Interviewer: The target is a UspA domain protein, with the sequence: MGRIVVGVDGSDQSIKALRWAVRQAELTGDTVEAVNSWEYPATSWASMMPGLPEDFDPQAVATVALNEALEEALGAEGAARVEKVVVIGNAALTLVERSKGAELLVVGARGYSGFKATLLGSVSLHVTQHATCPVTVVHE

The starting binder is: SKRRLIEEIERGYERRMEELARNYREEARRLGEEEYDELEEEYDRQKRNFKAYHRLKMREVEALQ

Predicted starting complex, target first:
């Protein structure tokens, strides 16, 4: 019984990646670990941030976001069967660390409109270069 | 009252989302083409974070009797 790790940030691409990971796990008899990361924005993006509420709790916020993504992707029963991991930290580095000992790391590809069409977002690009297990990138 | 709390939560959410959108537009105007992807990813991430915070606060209020 192996462990499939999937990165979940609530984007449509991560929802598709999550569904794919669960289907894969059903076929292989593996478990699924869904990972959501939260970090304060880097100083370079600080000017974009509105003030945080005094009661802003990153752990609680990331937990709600992860649960909602799981329920959207899988329904309440399916979400209950997935192991949920919330980490305060950089998403790409977290996923690389979680890939240690995993059978598979699953991430969504990022698409965007415009002239800079990149098939992979920054997280997906980083984990495909650095993960210590096979990586599946789920498109569309 | 519960209604007053809900109104306060909604006003806070709206204010933060409007500020985030305004600040995003200002940053997009300043940046070169090569940084647009990172800015858009950060903007999308922050929108999701404040939406999740709003959901958390609404669940707390709904749990009040």
């Amino acid at each position: 019984m192996g462990r499939i790790v999937v990165g979940v940030d609530g984007s449509d691409q991560s929802i598709k990646a999550l569904r794919w990971a669960v289907r894969q796990a059903e076929l292989t008899g593996d478990t699924v670990e869904a990972v959501n990361s939260w970090e304060y924005p880097a100083t370079s993006w600080a000017s974009m941030m509105p003030g945080l509420p005094e009661d802003f709790d990153p752990q609680a916020v990331a937990t709600v976001a992860l649960n909602e993504a799981l329920e959207e992707a899988l329904g309440a029963e399916g979400a209950a069967r997935v192991e949920k991991v919330v980490v305060i930290g950089n998403a790409a580095l977290t996923l690389v660390e979680r890939s240690k000992g995993a059978e598979l790391l699953v991430v969504g590809a990022r698409g965007y409109s415009g002239f800079k069409a990149t098939l992979l977002g920054s997280v997906s690009l980083h984990v495909t270069q650095h993960a210590t297990c096979p990586v599946t990138v789920v498109h569309e | 009252s519960k209604r007053r709390l809900i109104e306060e939560i909604e006003r806070g959410y709206e204010r933060r989302m409007e500020e985030l959108a305004r600040n995003y537009r200002e940053e997009a105007r300043r940046l070169g083409e090569e940084e647009y992807d990172e800015l858009e990813e950060e903007y999308d991430r922050q929108k999701r974070n404040f939406k999740a915070y709003h959901r958390l606060k609404m669940r707390e209020v709904e749990a009040l009797q």

Designer: Every structure and binding effect discussed here is a computed prediction, not a measurement.

Interviewer: Does the E27I+E40R variant gain or lose affinity for the target?

Designer: It is predicted to gain, and becomes the running best. In the binder's first helix, E27 hydrogen-bonds to target S47, whereas I27 rests against target W45 and M48. Position 40, in the second helix, only grazes the target either way. A better nonpolar fit at 27 is the plausible reason, though neither mutation is tested alone.

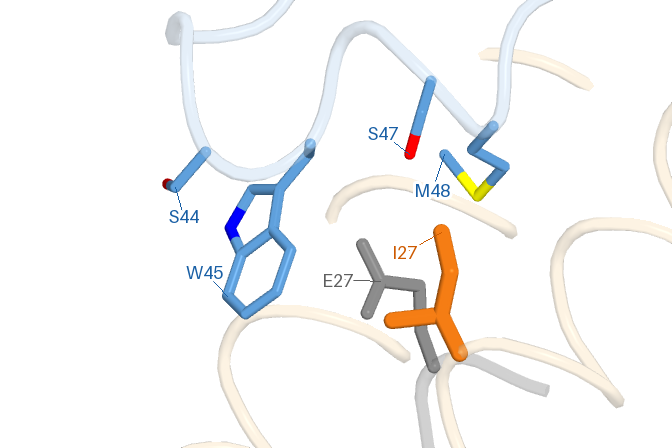
E27I beside target W45, S47 and M48, with the old side chain gray, the new one orange and target residues blue. Here and below, any dashes link polar atoms that lie close in one sampled model; a bond that most other predictions lack is treated as absent in the text.

Interviewer: What consequence does F50Y have for binding?

Designer: Predicted binding becomes weaker, so F50 stays. This second-helix ring lies against target M49, P50, L52 and F56. Tyrosine adds a hydrogen bond to the target's P50 backbone but loses F56. Its hydroxyl may cost more to bury in this greasy patch than the bond repays.

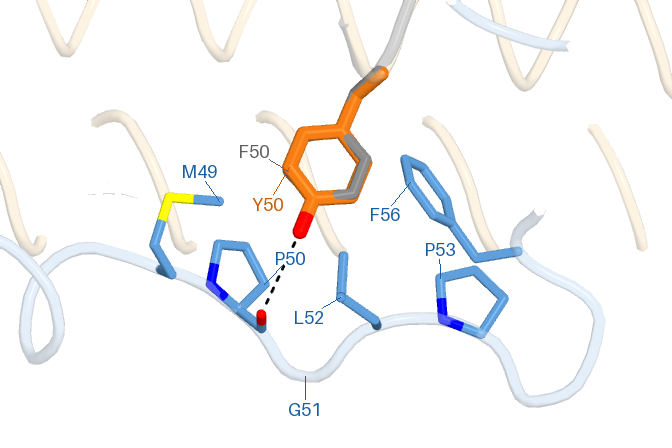
F50Y among target M49, P50, L52 and F56.

Interviewer: Suppose R48D+F50W were introduced. What would happen?

Designer: Binding would probably weaken, so the pair is dropped. The binder's second-helix R48 touches target D9, G10 and Y112 and hydrogen-bonds to the D9 backbone. Aspartate keeps only Y112 and brings negative charge toward an acidic spot. Binder W50 trades target M49 for P53. Either mutation could be responsible.

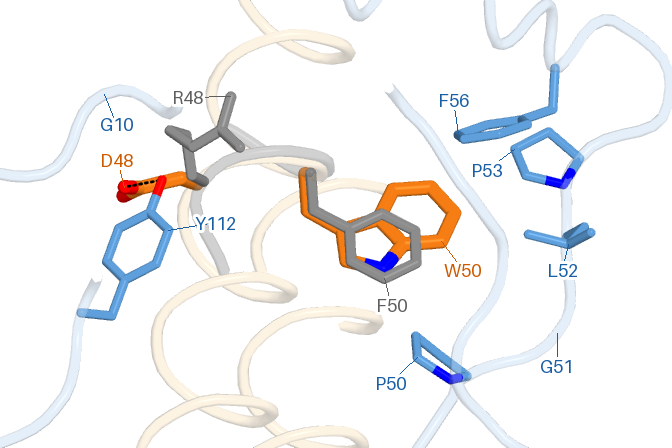
R48D+F50W with target G10, P50, L52, F56 and Y112.

Interviewer: Predict the direction in which N49T shifts affinity.

Designer: Upward; affinity likely rises, and T49 joins the running best. In the second helix, N49 only brushes target W38 and V61. Threonine hydrogen-bonds to target W38 and nestles against both it and F56. Its hydroxyl and methyl groups seem to suit a site offering a polar partner among aromatic rings.

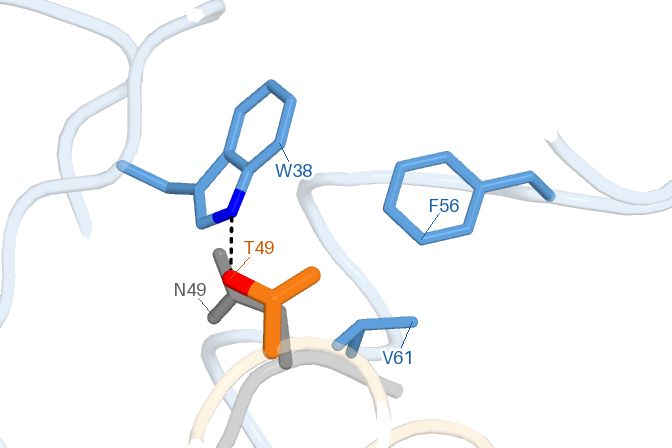
N49T near target W38, F56 and V61.

Interviewer: How does R16P+Y53K+R55Q compare with the running best?

Designer: It probably underperforms by a wide margin and is discarded. No reliable bound arrangement emerges, so I can only reason from the old contacts. Binder R16 meets target P50 and P53, and proline may disrupt its helix. Binder Y53 lies against target P53, D55, F56 and V61, while binder R55 forms a salt bridge with target E68. Any of these losses could matter.

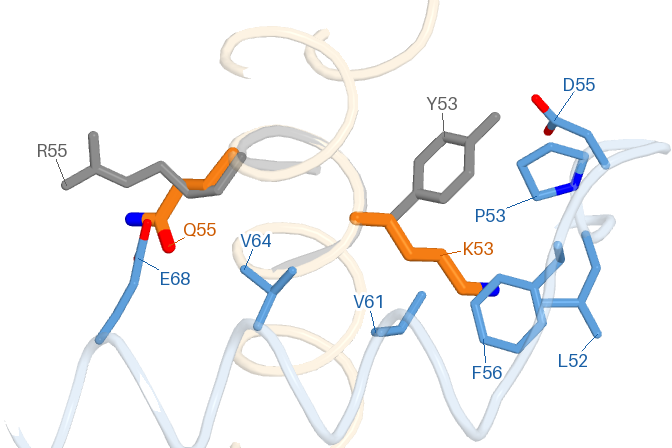
Y53K+R55Q laid onto the earlier design's pose, near target P53, D55, F56, V61 and E68.

Interviewer: Tell me whether N23I+L39V+T49I gains or loses affinity.

Designer: It is predicted to lose, and is set aside. Binder I23 gains nonpolar contacts but gives up hydrogen bonds to the target's S47 and M48 backbone. Binder I49 keeps its aromatic neighbors without bonding to target W38, and binder V39 loses target M48 and scarcely reaches W45. The missing hydrogen bonds are a plausible cause, though not an isolated one.

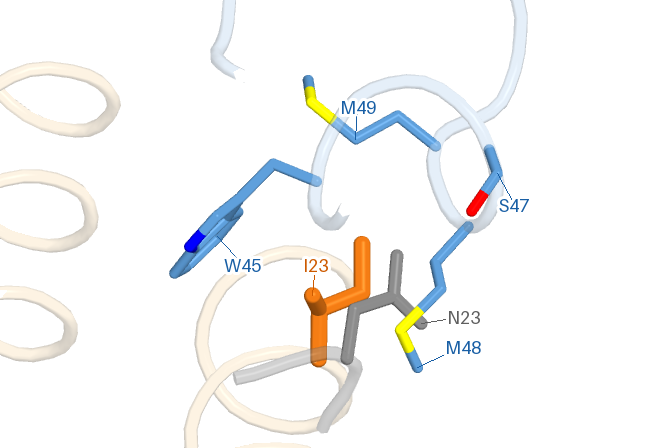
N23I beside target W45, S47, M48 and M49.

Interviewer: What does Q46D+R55L do to binding?

Designer: Predicted binding is essentially unchanged, so the running best stands. Binder D46 keeps target M49 contact but loses M48 and a backbone hydrogen bond. Binder L55 gives up the salt bridge to target E68 and reaches V64, which may compensate.

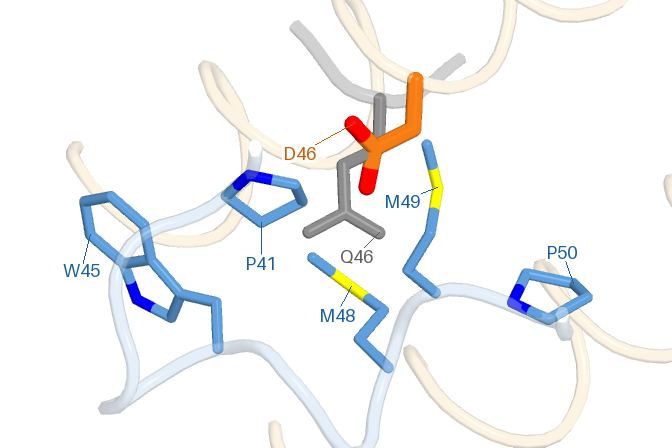
Q46D near target P41, W45, M48 and M49.

Interviewer: Suppose the binder carried L39A+F50W+R55K. What then?

Designer: Binding would likely improve, and all three are carried forward. Binder F50 by now touches target M49, P50 and L52; W50 covers P50, L52, P53 and F56. Binder A39 keeps target W45 but loses M48, and K55 preserves the salt bridge to target E68. The broader ring may help, though the credit belongs to the set. It also suggests that R48D was the liability in the earlier W50 variant.

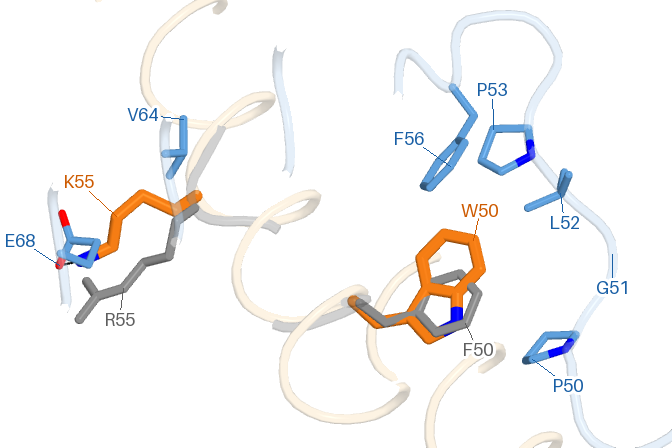
F50W+R55K with target P50, L52, P53, F56 and E68.

Interviewer: Which way does L20F shift affinity?

Designer: Downward; affinity likely drops, so L20 stays. This first-helix leucine sits against target M48 and P50. Phenylalanine adds target M49, but neighboring contacts rearrange, and binder N23 and R45 lose hydrogen bonds to the target's S47 and E39 backbone, respectively. The ring may be too bulky here.

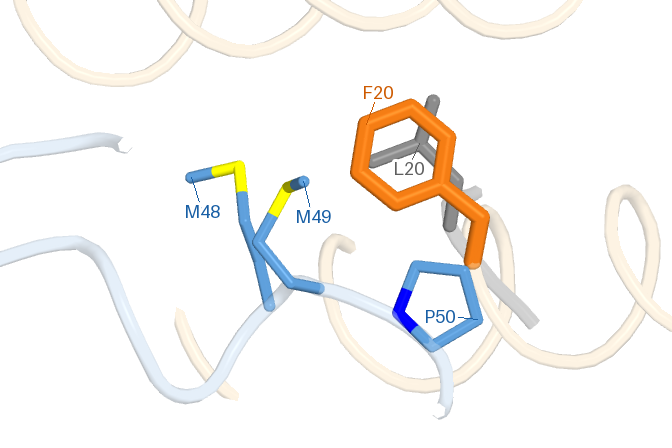
L20F against target M48, M49 and P50.

Interviewer: Evaluate E14R+E42M+K47Q against the running best.

Designer: It probably matches it and is not kept. Binder positions 14 and 47 make no lasting target contact before or after. Binder M42 adds target M49 to glutamate's P41, W45 and M48, but losses nearby may offset that.

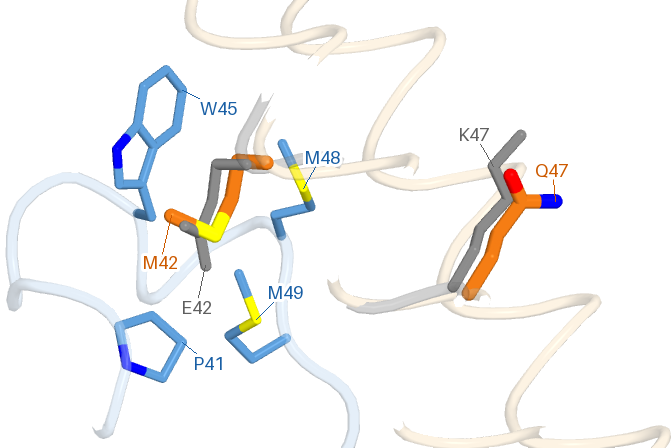
E42M+K47Q with target P41, W45, M48 and M49.

Interviewer: Does E26R+E42M gain or lose affinity?

Designer: Neither; predicted affinity holds level, and the running best stays. Binder R26 makes a new hydrogen bond to the target's S47 backbone, and M42 again reaches target M49. However, binder I27 and L31 lose target W45, so the changes may cancel.

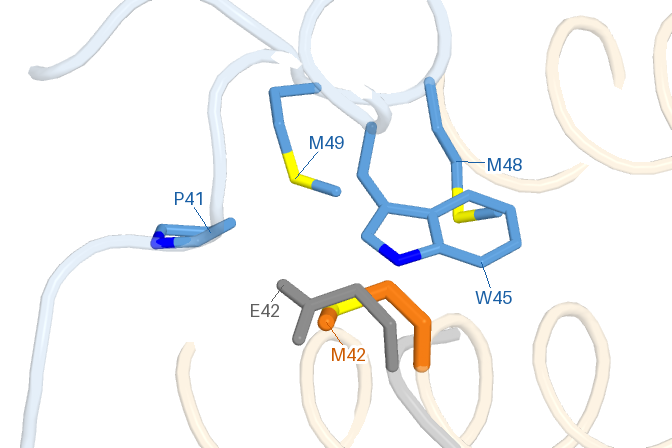
E42M beside target P41, W45, M48 and M49.

Interviewer: What consequence does E26R+D44E have?

Designer: Essentially none for predicted binding, so neither is kept. This time binder R26 only skims target S47, suggesting its hydrogen bond is not dependable. Binder E44 loses aspartate's contact with target Y112.

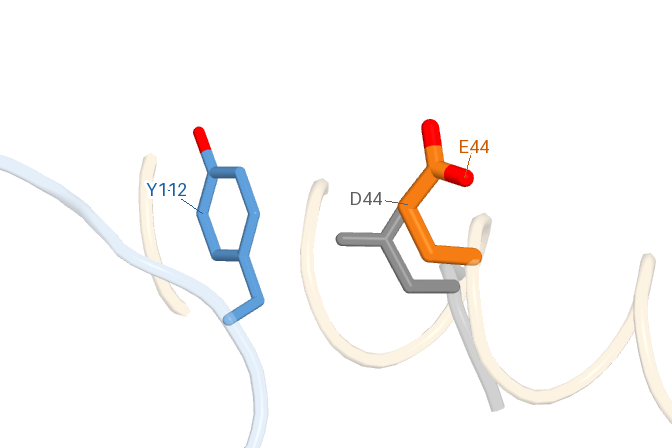
D44E near target Y112.

Interviewer: What would happen with G12Q+D44E?

Designer: Probably little change, and the running best remains. Binder position 12 has no stable target contact with either residue, and E44 again lets go of target Y112.

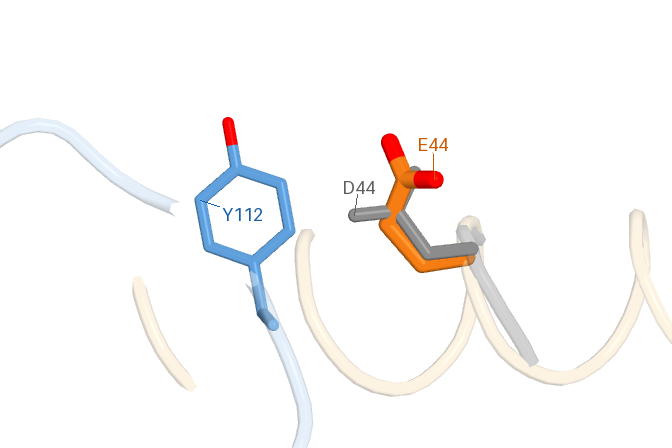
D44E shown with target Y112.

Interviewer: Predict the direction for D44E alone.

Designer: Neither direction; affinity is likely unchanged, and D44 stays. The longer side chain retains its charge but only grazes target Y112, which suggests that this contact contributes little.

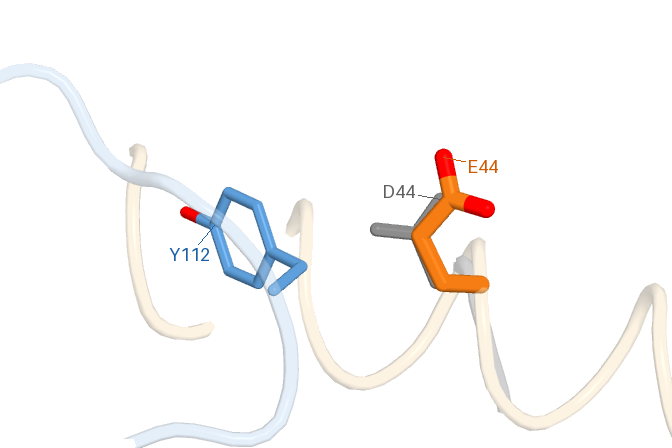
D44E and target Y112 in close-up.

Interviewer: How does E19A+L31I+E42Q measure up to the running best?

Designer: It probably matches it and is not adopted. Binder A19 still touches target P50, and Q42 retains target P41, W45 and M48, so neither negative charge seems essential. In the binder's loop, I31 loosens the contact with target W45.

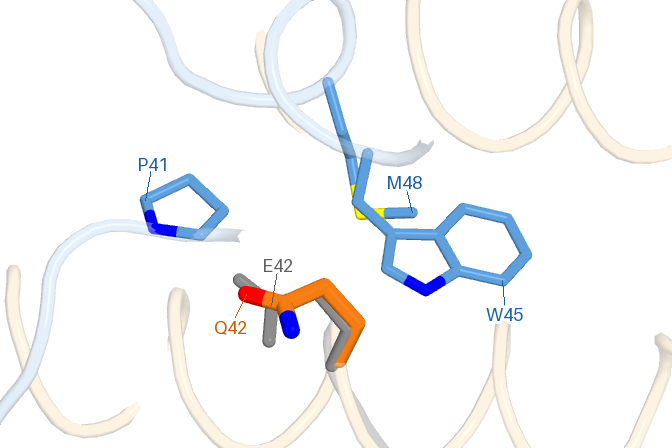
E42Q beside target P41, W45 and M48.

Interviewer: Tell me whether E42M+D44E gains or loses affinity.

Designer: Neither, by prediction, so the running best holds. Binder M42 picks up target M49, while binder E44 loses target Y112 and several first-helix contacts slip. Methionine's extra reach again brings no evident net benefit.

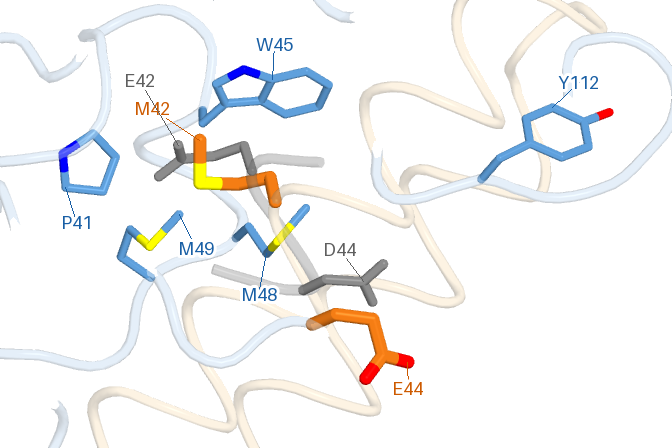
E42M+D44E with target P41, W45, M48, M49 and Y112.

Interviewer: What effect does R4A+E19A+R45K have on binding?

Designer: Virtually none is predicted, and the variant is left behind. Binder position 4 does not engage the target, and A19 keeps target P50. Binder K45 loses arginine's hydrogen bond to the target's E39 backbone, which therefore looks dispensable.

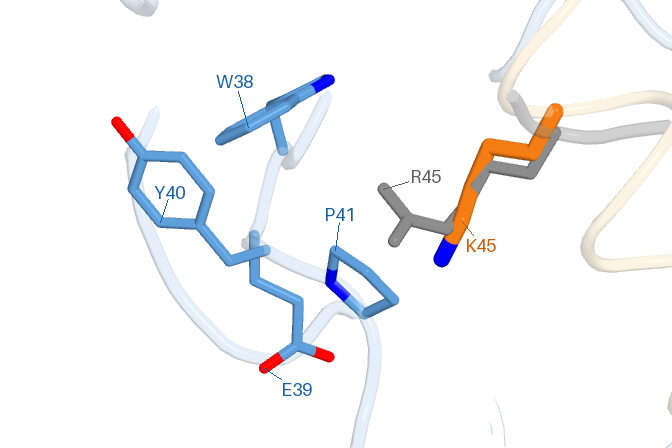
R45K near target W38, E39, Y40 and P41.

Interviewer: Suppose A39K+Y53G were introduced. How would binding respond?

Designer: It would probably weaken greatly, so both are rejected. The model finds no convincing way to dock this variant. Glycine removes binder Y53's ring and its hydrogen bond to target D55, and may loosen the helix. Lysine puts a long, charged side chain beside target W45. Both variants that replace Y53 fare very badly, which implicates it, though neither changes it alone.

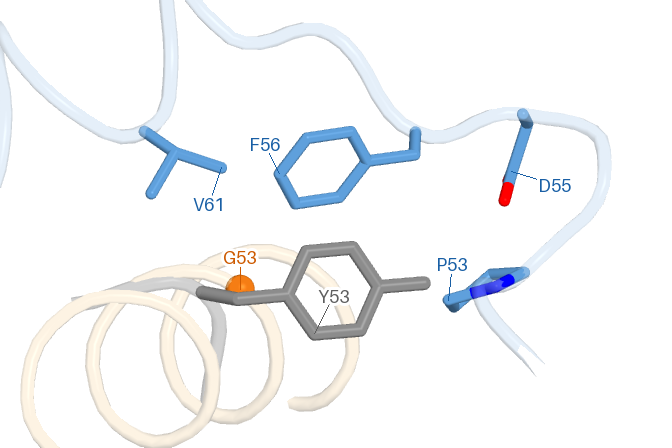
Y53G with target P53, D55, F56 and V61.

Interviewer: In which direction does I27M+L31V+D44E move affinity?

Designer: Neither; affinity likely stays put, as does the running best. Binder M27 keeps target W45 and M48 and adds S47, binder V31 still meets target W45, and E44 only brushes target Y112. The patch around target W45 seems to accept several nonpolar shapes.

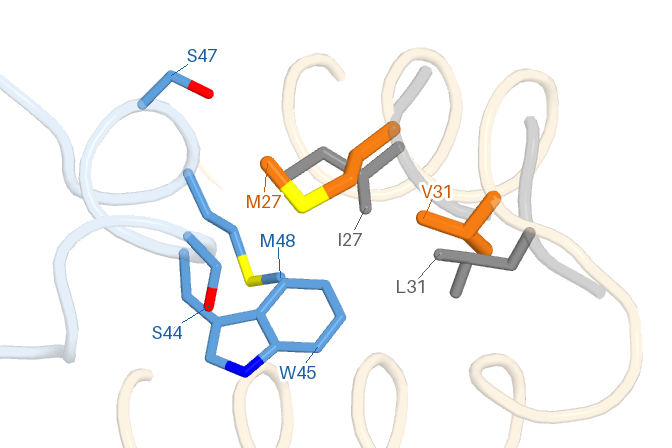
I27M+L31V beside target W45, S47 and M48.

Interviewer: Which design is best overall?

Designer: The one carrying E27I+L39A+E40R+N49T+F50W+R55K, which is predicted to bind far better than the start, with a confidently modelled interface. Its sequence is: SKRRLIEEIERGYERRMEELARNYREIARRLGEEEYDEAREEYDRQKRTWKAYHKLKMREVEALQ

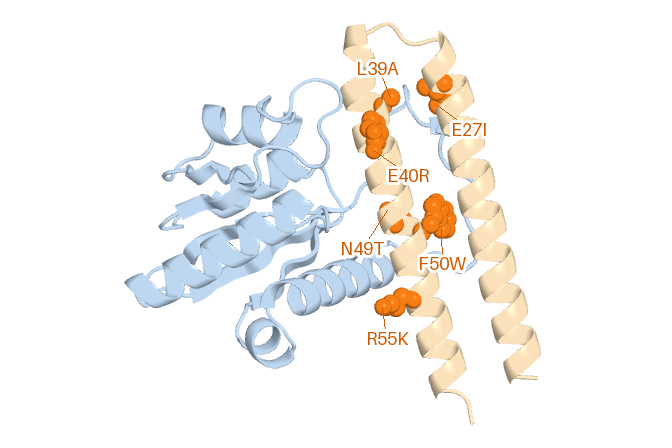
The final complex, with the target pale blue, the binder pale orange and side chains that differ from the start as orange spheres.

Interviewer: What does this target want from a binder?

Designer: The predictions favor nonpolar cover for the target's stretch from W45 to F56, supported by well-placed hydrogen bonds. On the binder's second helix, that means tryptophan at 50, tyrosine at 53, and threonine at 49 bonding to target W38. On the first, it means leucine at 20, a nonpolar residue at 27, and asparagine at 23 to bond to the target's backbone. The favored design also sets positive binder residues against target acids: R48 with D9, K57 with D55, and K55 and R59 with E68, although position 55 appears to tolerate leucine.

Binder positions 19, 26, 42, 44 and 45 accept the substitutions tried with little predicted effect. The predictions argue against phenylalanine at 20 and tyrosine at 50. Less directly, because those mutations come in combinations, they argue against an acid at 48, proline within the first helix, losing the hydrogen bonds at 23 and 49, and above all removing Y53.